# Changes to an antibody Fv against a DUF1292 protein

The target is a DUF1292 domain-containing protein from Anaerosolibacter: MKINKIREIEYLEESVEVTLDVEFDKDFTNRWELADPYILAVYTKGDDNCLDYVELLEQGMIVHGYEMNEDEMQQVSDFLDQYHVKEKIENGYKS

The starting Fv, numbered sequentially along each chain: VH: EVQLVESGGGLVQPGGSLRLSCAASGFLRKLYYISWVRQAPGKGLEWVSVIFHREKTKYADSVKGRFTISRHNSKNTLYLQMNSLRAEDTAVYYCARMGTREDVWGQGTTVTVSS VL: DIVMTQSPSFLSASVGDRVTITCRASQGIGKYVAWYQQKPGKAPKLLIYAAGQLKSGVPSRFSGSGSGTEFTLTISSLQPEDFATYYCQQALAGVPLTFGQGTKLEIK

A model of the two together, with the target as the first chain:
């Protein structure tokens, strides 16, 4: 799994949604029949603005039977930290 | 604990309208992948509609153009607006989160379309 | 829409029997099949996801197999609580999540 960039940050009433462009190798893509995969990371809106959950989506739907392992979850967390996503959310996407 | 509760069912005449509600509790905000599924008396399950990420929607051919799925994030509520109702729309309507390793179903709400 | 065709529609069996229910998709759907159990007056419950993966808490006498267009649900030793209606569902992302017609399993 390779995370390329932030696709979009959407500010909602009680949460912030971050979509990430992701690439998988051909064997993984074929095994899971992926055509338009992306990662959805959801932050809760509140004092801490914490990362609530992360999912792999295919055309906007949960990939049936897929579950991110600890290494994949850490990759997502590290990417979000590297790009200061929590700070951007607190500041309304200024930095 | 995650729960879904349907409401808004009732008796309505052919050509009438009804709006069903699906209230979610214990879910995280932005509840995507929730479907409406119906079951006519003595019949099998029929998938009706789903809402995807970014408000993308899909409908069964039998309800396209008549039914509209929507959600209200601040209320953790999903809606099914049903217009131009027909006798064949008579069913128990469930809302369900599907497509994961876990499923969550409501208890269902009954819609009866009869003159 | 992807049509899911189950067989048989009705099955009569005794406690202890091995039963098999099949589901055929109108086009290839990989391993994206779920199996549900429904008892009268109740909402359905998930048994099997991704064609062969057992949901947590489901007894090991239930198993699923298949890929592409042909899928099976097997109960290795039928128990009294297994008399119910069973549905397959295609779960391929990006298309309607259609159900099979159902298989009613009754006690002989």
């Amino acid at each position: 799994m390779k995370i390329n960039k932030i696709r979009e940050i959407e500010y909602l009433e009680e949460s912030v949604e971050v979509t990430l462009d992701v690439e998988f190798d051909k064997d993984f893509t074929n095994r899971w029949e992926l055509a338009d995969p992306y990662i959805l990371a959801v932050y809760t809106k509140g004092d801490d603005n914490c990362l609530d959950y992360v999912e792999l989506l295919e055309q906007g739907m949960i990939v049936h039977g897929y579950e991110m392992n600890e290494d994949e979850m850490q990759q997502v967390s590290d990417f979000l930290d590297q790009y200061h996503v929590k700070e951007k959310i607190e500041n309304g996407y200024k930095s | 604990e995650v729960q879904l509760v349907e409401s808004g069912g009732g008796l309505v005449q052919p050509g009438g309208s009804l709006r069903l509600s699906c209230a979610a509790s214990g879910f995280l905000r932005k509840l995507y992948y929730i479907s409406w599924v119906r079951q006519a008396p003595g019949k099998g399950l029929e998938w009706v509609s789903v809402i995807f990420h970014r408000e993308k929607t899909k409908y069964a051919d039998s309800v396209k153009g008549r039914f509209t799925i929507s959600r209200h994030n601040s209320k953790n509520t999903l809606y099914l607006q049903m217009n131009s109702l027909r006798a064949e729309d008579t069913a128990v309507y469930y809302c369900a989160r599907m497509g994961t390793r876990e499923d969550v179903w409501g208890q269902g709400t009954t819609v009866t379309v009869s003159s | 829409d992807i049509v899911m065709t189950q067989s048989p529609s009705f099955l009569s069996a005794s406690v202890g029997d091995r039963v098999t229910i099949t589901c055929r998709a109108s086009q290839g759907i990989g391993k994206y099949v779920a199996w549900y159990q429904q008892k009268p007056g109740k909402a359905p419950k998930l048994l099997i996801y991704a064609a062969g993966q057992l949901k947590s808490g489901v007894p090991s006498r239930f198993s699923g197999s298949g890929s592409g267009t042909e899928f099976t649900l097997t109960i290795s030793s039928l128990q009294p609580e297994d008399f119910a209606t069973y549905y397959c569902q295609q779960a391929l992302a990006g298309v309607p999540l259609t159900f099979g017609q159902g298989t009613k399993l009754e006690i002989k």

Every structure and binding outcome here is computed, and none is measured.

1. If you change heavy-chain Arg54 to Ser and light-chain Gly30 to Thr, what would you anticipate for predicted binding? A decline, so the starting design remains the reference. Arg54 forms a salt bridge with target Glu8 and a hydrogen bond with target Thr19. Losing its charge may matter, but this variant cannot be placed reliably, leaving the cause uncertain.

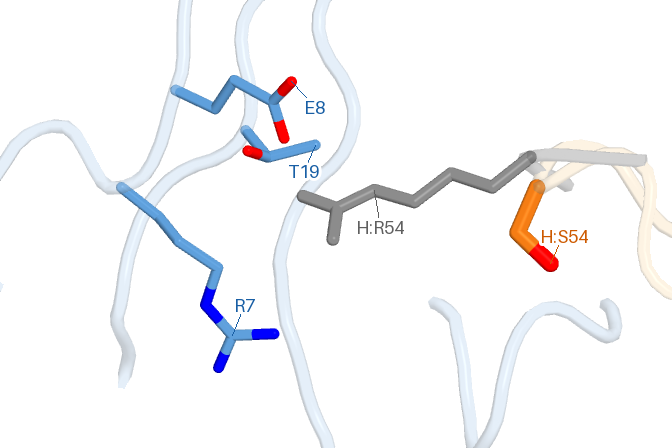
Heavy-chain Arg54 to Ser, laid onto the earlier pose, with the old side chain gray, the new orange, and target Arg7, Glu8 and Thr19 blue. Only one of the repeated predictions is pictured each time, with dashes for its possible hydrogen bonds; the text follows the consensus of the predictions, so the two can differ.

2. Is predicted binding up, down or flat after heavy-chain Lys30 to Arg and Leu31 to Arg? Up, and this becomes the reference. Lys30 only grazes target Tyr53, and Leu31 has no stable partner. Arg30 rests against target Tyr53 and pairs with Glu55, while Arg31 bonds with target Ser15 and Glu17. Arginine's long, positive side chain probably suits this acidic surface.

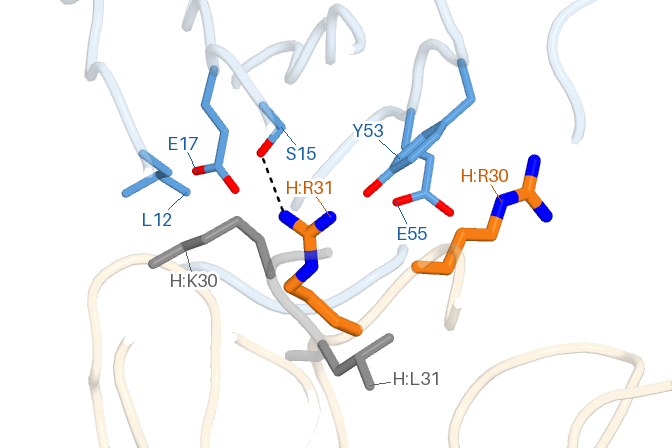
Heavy-chain Lys30 to Arg and Leu31 to Arg, overlaid in the new pose, with target Ser15, Glu17, Tyr53 and Glu55.

3. In the model, does light-chain Ala93 to Pro tighten or loosen the complex? Neither appreciably, and the reference stays. Both residues lie against target Glu58 and Met61, so proline's rigid ring seems tolerated.

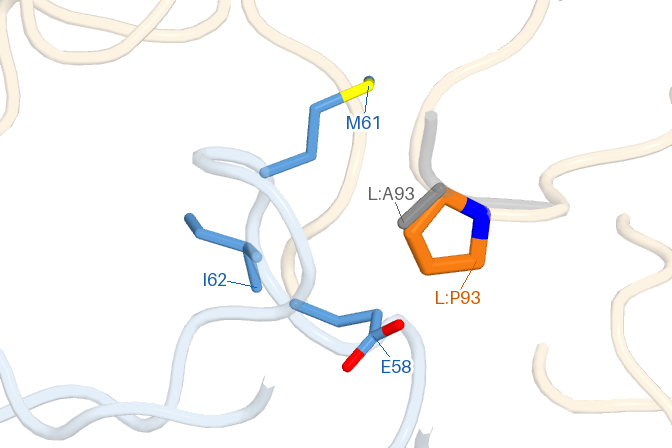
Light-chain Ala93 to Pro, with target Glu58, Met61 and Ile62.

4. Would heavy-chain Thr100 to Arg with light-chain Leu92 to Tyr be a predicted gain or loss? A large loss, and both are dropped. In the reference, Thr100 sits against target Ile62 and Leu92 brushes target Glu33. The larger replacements may crowd the interface, but the modelled arrangement is too uncertain to tell.

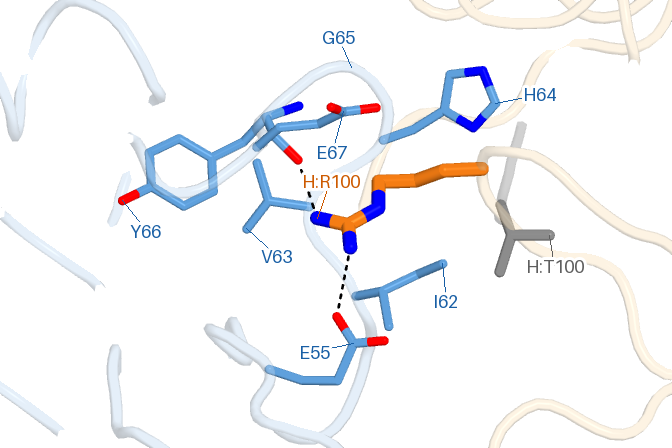
Heavy-chain Thr100 to Arg, with target Glu55 and Ile62 through Glu67.

5. Are light-chain Gln53 to Lys, Ala91 to Leu and Ala93 to Pro favorable for predicted binding? Yes, and all three enter the reference. Unlike glutamine, Lys53 hydrogen-bonds to the backbone of target Gly65. Leu91 keeps alanine's contact with target His64 and also reaches the target's hydrophobic Met61. Since Pro93 alone is neutral, one or both of the other changes probably supply the benefit.

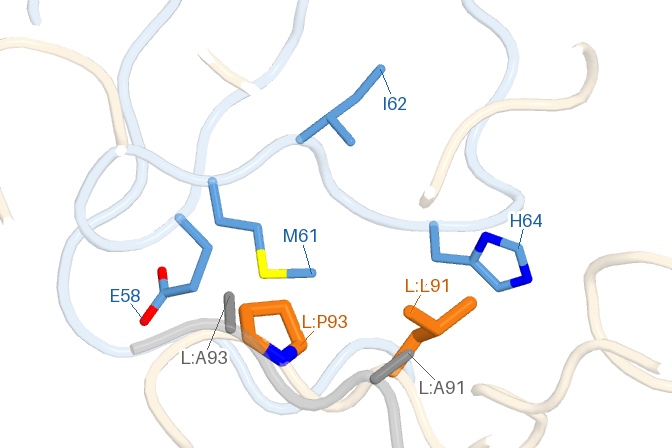
Light-chain Ala91 to Leu and Ala93 to Pro, with target Glu58, Met61 and His64.

6. What would you expect for binding from heavy-chain Phe52 to Asn and Thr100 to Asn? A steep predicted decline, so neither is kept. Phe52 in CDR-H2 covers target Gly60 and Met61, whereas Asn52 meets only Gly60. Position 100 still touches target Ile62. Lost hydrophobic packing is a plausible cause, though heavy-chain Tyr32 also releases target Glu17.

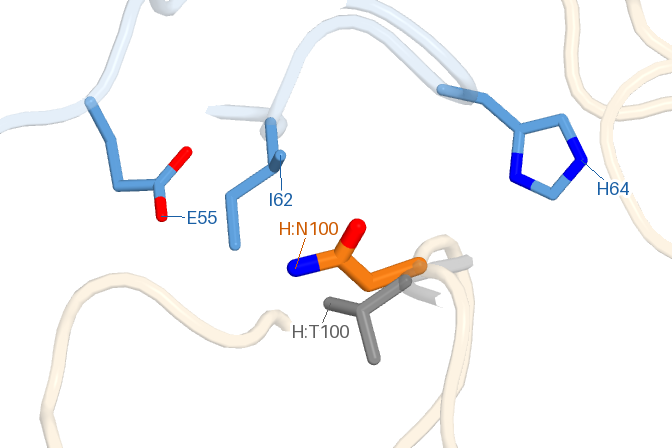
Heavy-chain Thr100 to Asn, with target Glu55, Ile62 and His64.

7. Up, down or flat: where does predicted binding go after heavy-chain Arg54 to Lys and Thr100 to Asp? Up, and both carry forward. Lys54 gives up the hydrogen bond to target Thr19 but forms salt bridges with target Glu10 as well as Glu8. Asp100 leaves target Ile62 and just grazes His64. The added charge pairing may help, although heavy-chain Arg30 also shifts from target Tyr53 and Glu55 to Leu12 and Glu17.

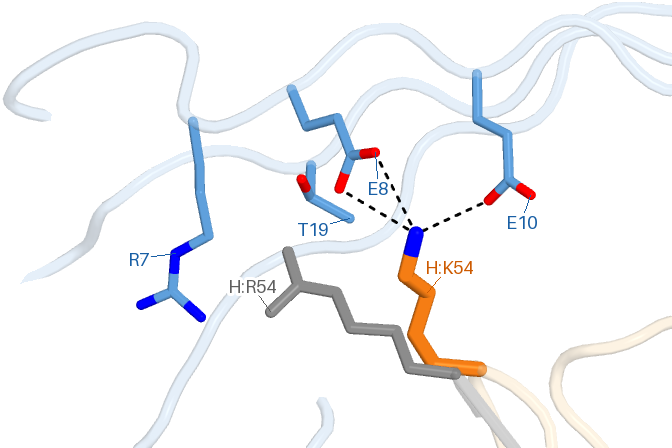
Heavy-chain Arg54 to Lys, with target Glu8, Glu10 and Thr19.

8. Does light-chain Tyr49 to Ser tighten or loosen the modelled complex? It tightens it, giving a new reference. This framework tyrosine hardly reaches target His64, and serine makes no lasting contact. However, His64 trades hydrogen bonds with the backbones of heavy-chain Gly99 and light-chain Ala50 for bonds with heavy-chain Tyr33 and Asp100. Removing the ring may let neighboring loops settle better.

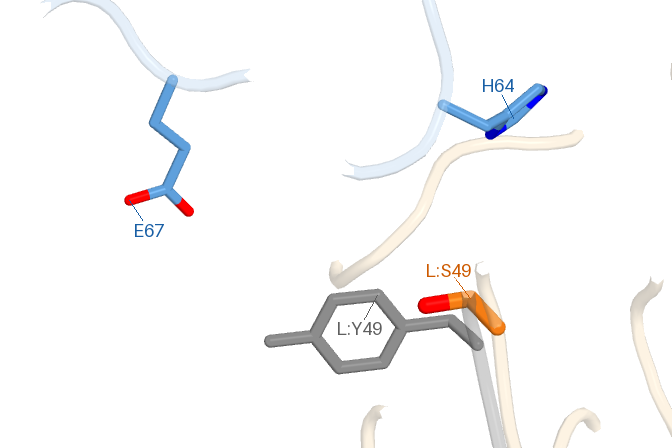
Light-chain Tyr49 to Ser, with target His64 and Glu67.

9. Would heavy-chain Arg31 to Ile be a gain or a loss for predicted binding? A large loss, so Arg31 stays. In the current reference, this CDR-H1 residue lies against target Tyr53 and forms a salt bridge with target Glu55. Isoleucine holds neither, suggesting that the position needs reach and positive charge.

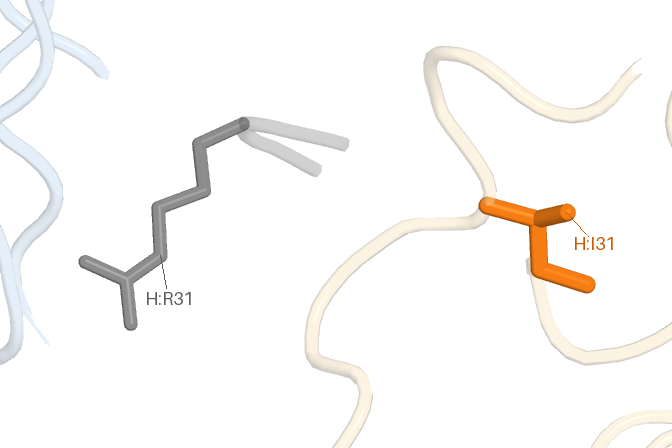
Heavy-chain Arg31 to Ile, overlaid in the new pose, with no target residue near enough to draw.

10. Does the model favor heavy-chain Phe52 to Tyr together with light-chain Leu91 to Tyr and Gly94 to Leu? No, the set is strongly unfavorable and is discarded. Both tyrosines keep their predecessors' partners, including target Met61, and Leu94 firms up a faint contact with target Gln59. These local contacts do not explain the drop, though heavy-chain Arg30 and Arg31 lose backbone hydrogen bonds to target Tyr53.

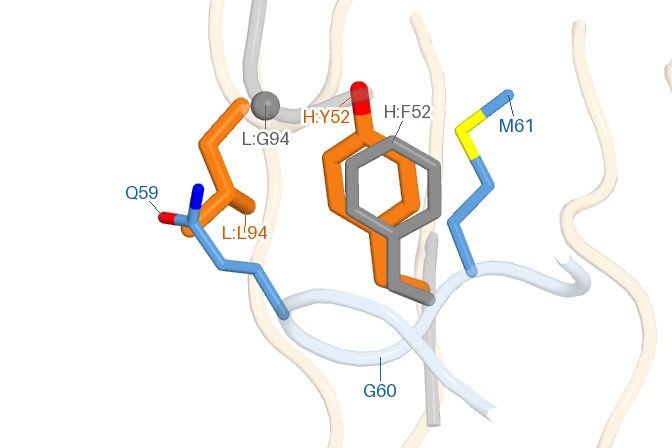
Heavy-chain Phe52 to Tyr and light-chain Gly94 to Leu, with target Gln59, Gly60 and Met61.

11. If you try light-chain Tyr32 to Lys and Leu97 to Arg, what happens to predicted binding? It declines, and the reference stands. Tyr32 nestles against target Trp32, Val63 and His64, while Lys32 turns to target Glu33 and Glu58. Arg97 still touches target Met61 but puts a charge beside it. New polar contacts apparently fail to replace aromatic and hydrophobic ones.

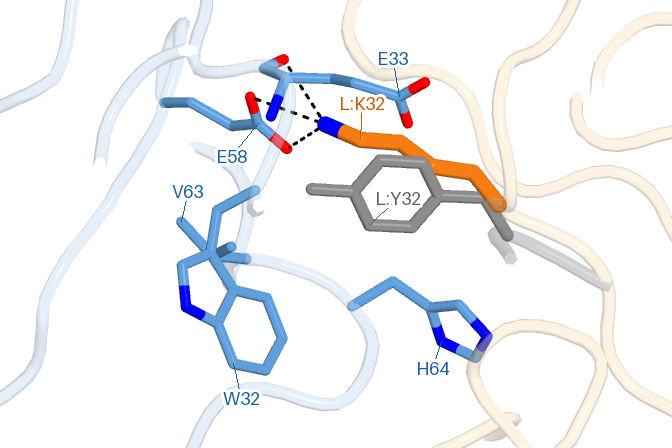
Light-chain Tyr32 to Lys, with target Trp32, Glu33, Glu58, Val63 and His64.

12. Is modelled binding up, down or flat after heavy-chain Tyr33 to Val and light-chain Gly30 to Ser? Roughly flat, so neither is adopted. Val33 keeps target Ile62 but loses Met61 and His64. Ser30 replaces a backbone hydrogen bond to target Glu33 with packing, and bonds to the backbone of target Arg31. Gains and losses may cancel.

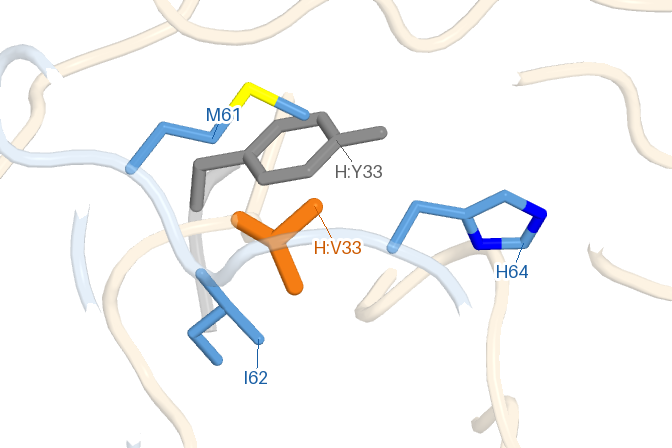
Heavy-chain Tyr33 to Val, with target Met61, Ile62 and His64.

13. In the model, does light-chain Leu97 to Val tighten or loosen the complex? It loosens it greatly, so Leu97 stays. This CDR-L3 leucine reaches target Met61, and the shorter valine does not. Heavy-chain Arg30 also switches partners. Hydrophobic character seems insufficient here without enough length.

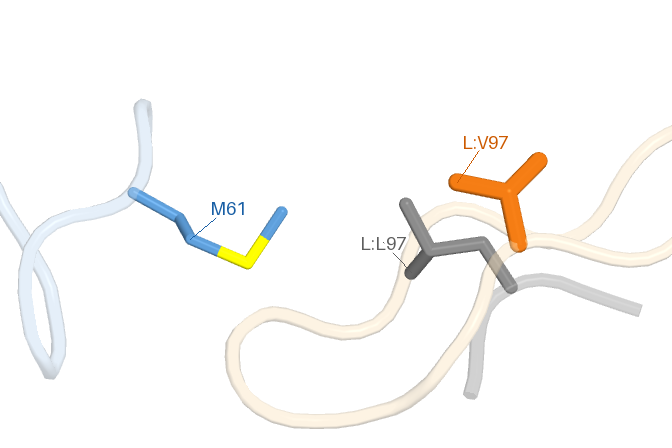
Light-chain Leu97 to Val, with target Met61.

14. Would light-chain Leu91 to Tyr alone be a predicted gain or loss? A large loss, leaving the reference unchanged. Tyr91 still meets target Met61 and His64, but light-chain Tyr32 comes away from target Val63 and His64. The bulky ring probably disturbs its neighbor, and this change could also account for variant 10.

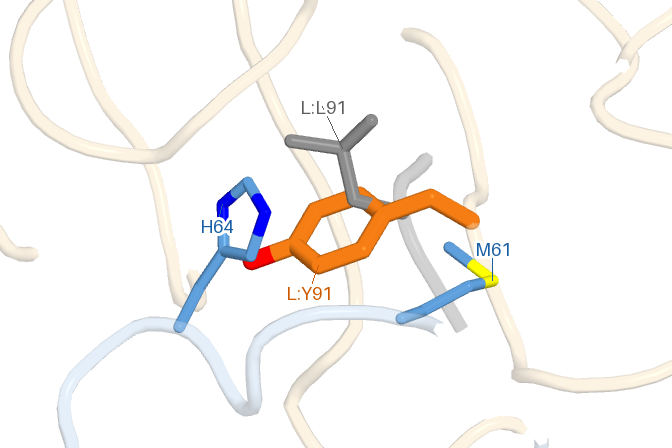
Light-chain Leu91 to Tyr, with target Met61 and His64.

15. Are heavy-chain Arg31 to His and Phe52 to Tyr favorable for computed binding? No, the pair is unfavorable and is dropped. Tyr52 preserves contact with target Gly60 and Met61, but His31, shorter and mostly uncharged, loses target Tyr53 and Glu55. Given variant 9, position 31 is the likelier cause.

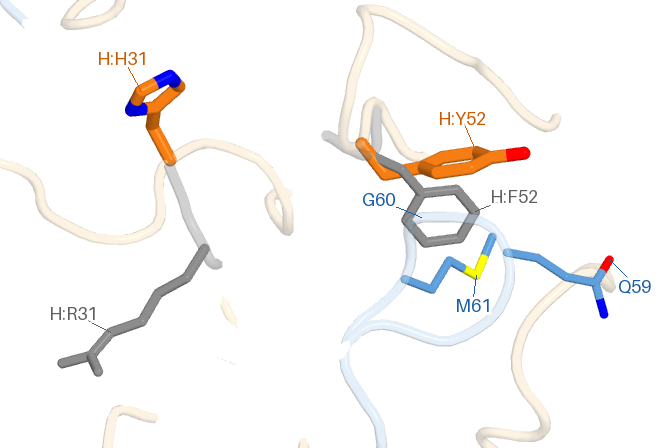
Heavy-chain Arg31 to His and Phe52 to Tyr, overlaid in the new pose, with target Gln59, Gly60 and Met61.

16. What would you anticipate from heavy-chain Arg31 to Leu with light-chain Lys53 to Gly? A sharp decline in predicted binding, so the reference holds. Leu31 gives up target Tyr53 and the Glu55 salt bridge, and Gly53 has no side chain to reach the backbone of target Gly65. Either loss may contribute.

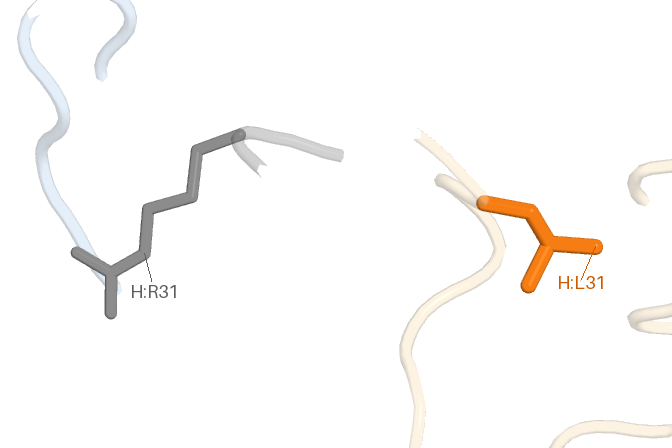
Heavy-chain Arg31 to Leu, overlaid in the new pose, with no target residue near enough to draw.

17. Does predicted binding go up, go down or stay flat after heavy-chain Gly99 to Met and light-chain Tyr32 to Phe? Down, and neither is kept. Met99 presses on target Ile62, which glycine only skims. Phe32 retains target Trp32 and Val63 but loses His64 and the hydrogen bond to the Trp32 backbone. The missing hydroxyl may matter, though its effect is not isolated.

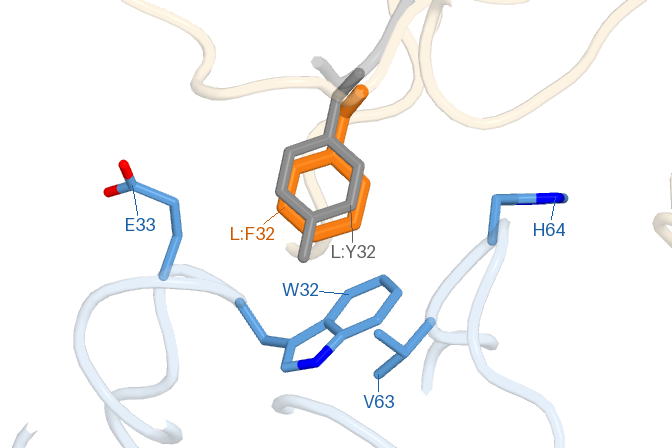
Light-chain Tyr32 to Phe, with target Trp32, Glu33, Val63 and His64.

18. Do heavy-chain Phe27 to Trp and Gly99 to Ser tighten or loosen the modelled complex? Neither noticeably, so the reference stays. Position 27 exchanges a faint contact with target Asp52 for packing against target Ser15, and position 99 remains marginal. Heavy-chain Arg30 and Arg31 lose their backbone hydrogen bonds to target Tyr53, suggesting that those bonds are dispensable.

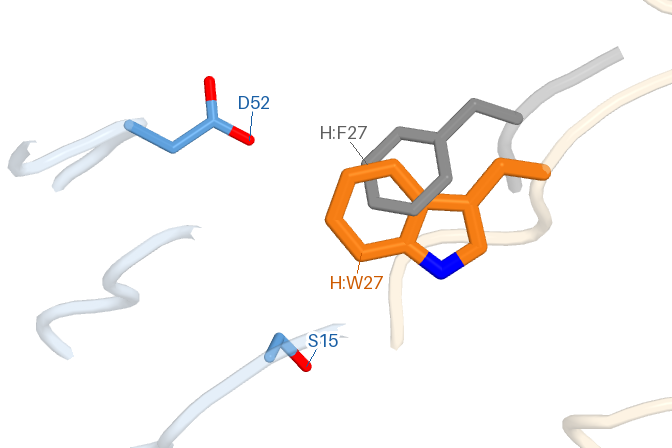
Heavy-chain Phe27 to Trp, with target Ser15 and Asp52.

The best design is variant 8, confidently modelled and predicted to bind far better than the start: VH: EVQLVESGGGLVQPGGSLRLSCAASGFLRRRYYISWVRQAPGKGLEWVSVIFHKEKTKYADSVKGRFTISRHNSKNTLYLQMNSLRAEDTAVYYCARMGDREDVWGQGTTVTVSS VL: DIVMTQSPSFLSASVGDRVTITCRASQGIGKYVAWYQQKPGKAPKLLISAAGKLKSGVPSRFSGSGSGTEFTLTISSLQPEDFATYYCQQLLPGVPLTFGQGTKLEIK

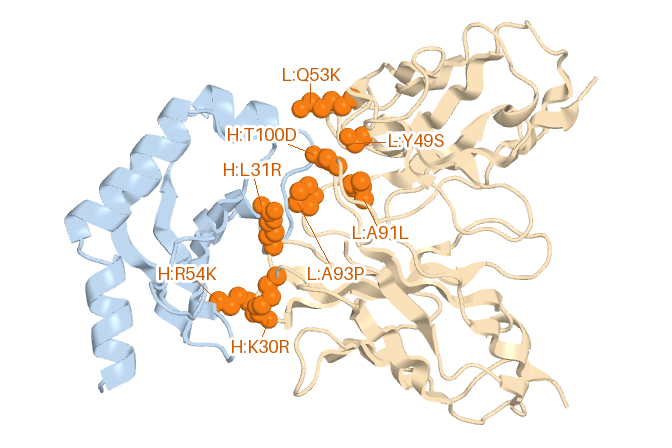
The final complex, with the target pale blue, the binder pale orange and side chains that differ from the start as orange spheres.

The predictions favor long, positive side chains facing the target's acidic residues. Heavy-chain Arg30 pairs with target Glu17, heavy-chain Arg31 with target Glu55, and heavy-chain Lys54 with target Glu8 and Glu10. The evidence is clearest for Arg31.

Around target Met61, they favor well-fitted hydrophobic groups: heavy-chain Phe52 and light-chain Leu91 and Leu97. Nearby, light-chain Tyr32 spans target Trp32 and His64, while heavy-chain Tyr33 and Asp100 and light-chain Lys53 hydrogen-bond to target His64 or Gly65. Small light-chain Ser49 seems to help indirectly. Heavy-chain His53 sits against target Tyr38, Leu40 and Leu57, though no variant tests it.

The predictions argue against removing the charge at heavy-chain 31, shortening light-chain Leu97 or enlarging light-chain Leu91 to tyrosine. With less certainty, because the changes come in pairs, they also disfavor losing the ring at heavy-chain 52, the charge at heavy-chain 54 or the tyrosine at light-chain 32.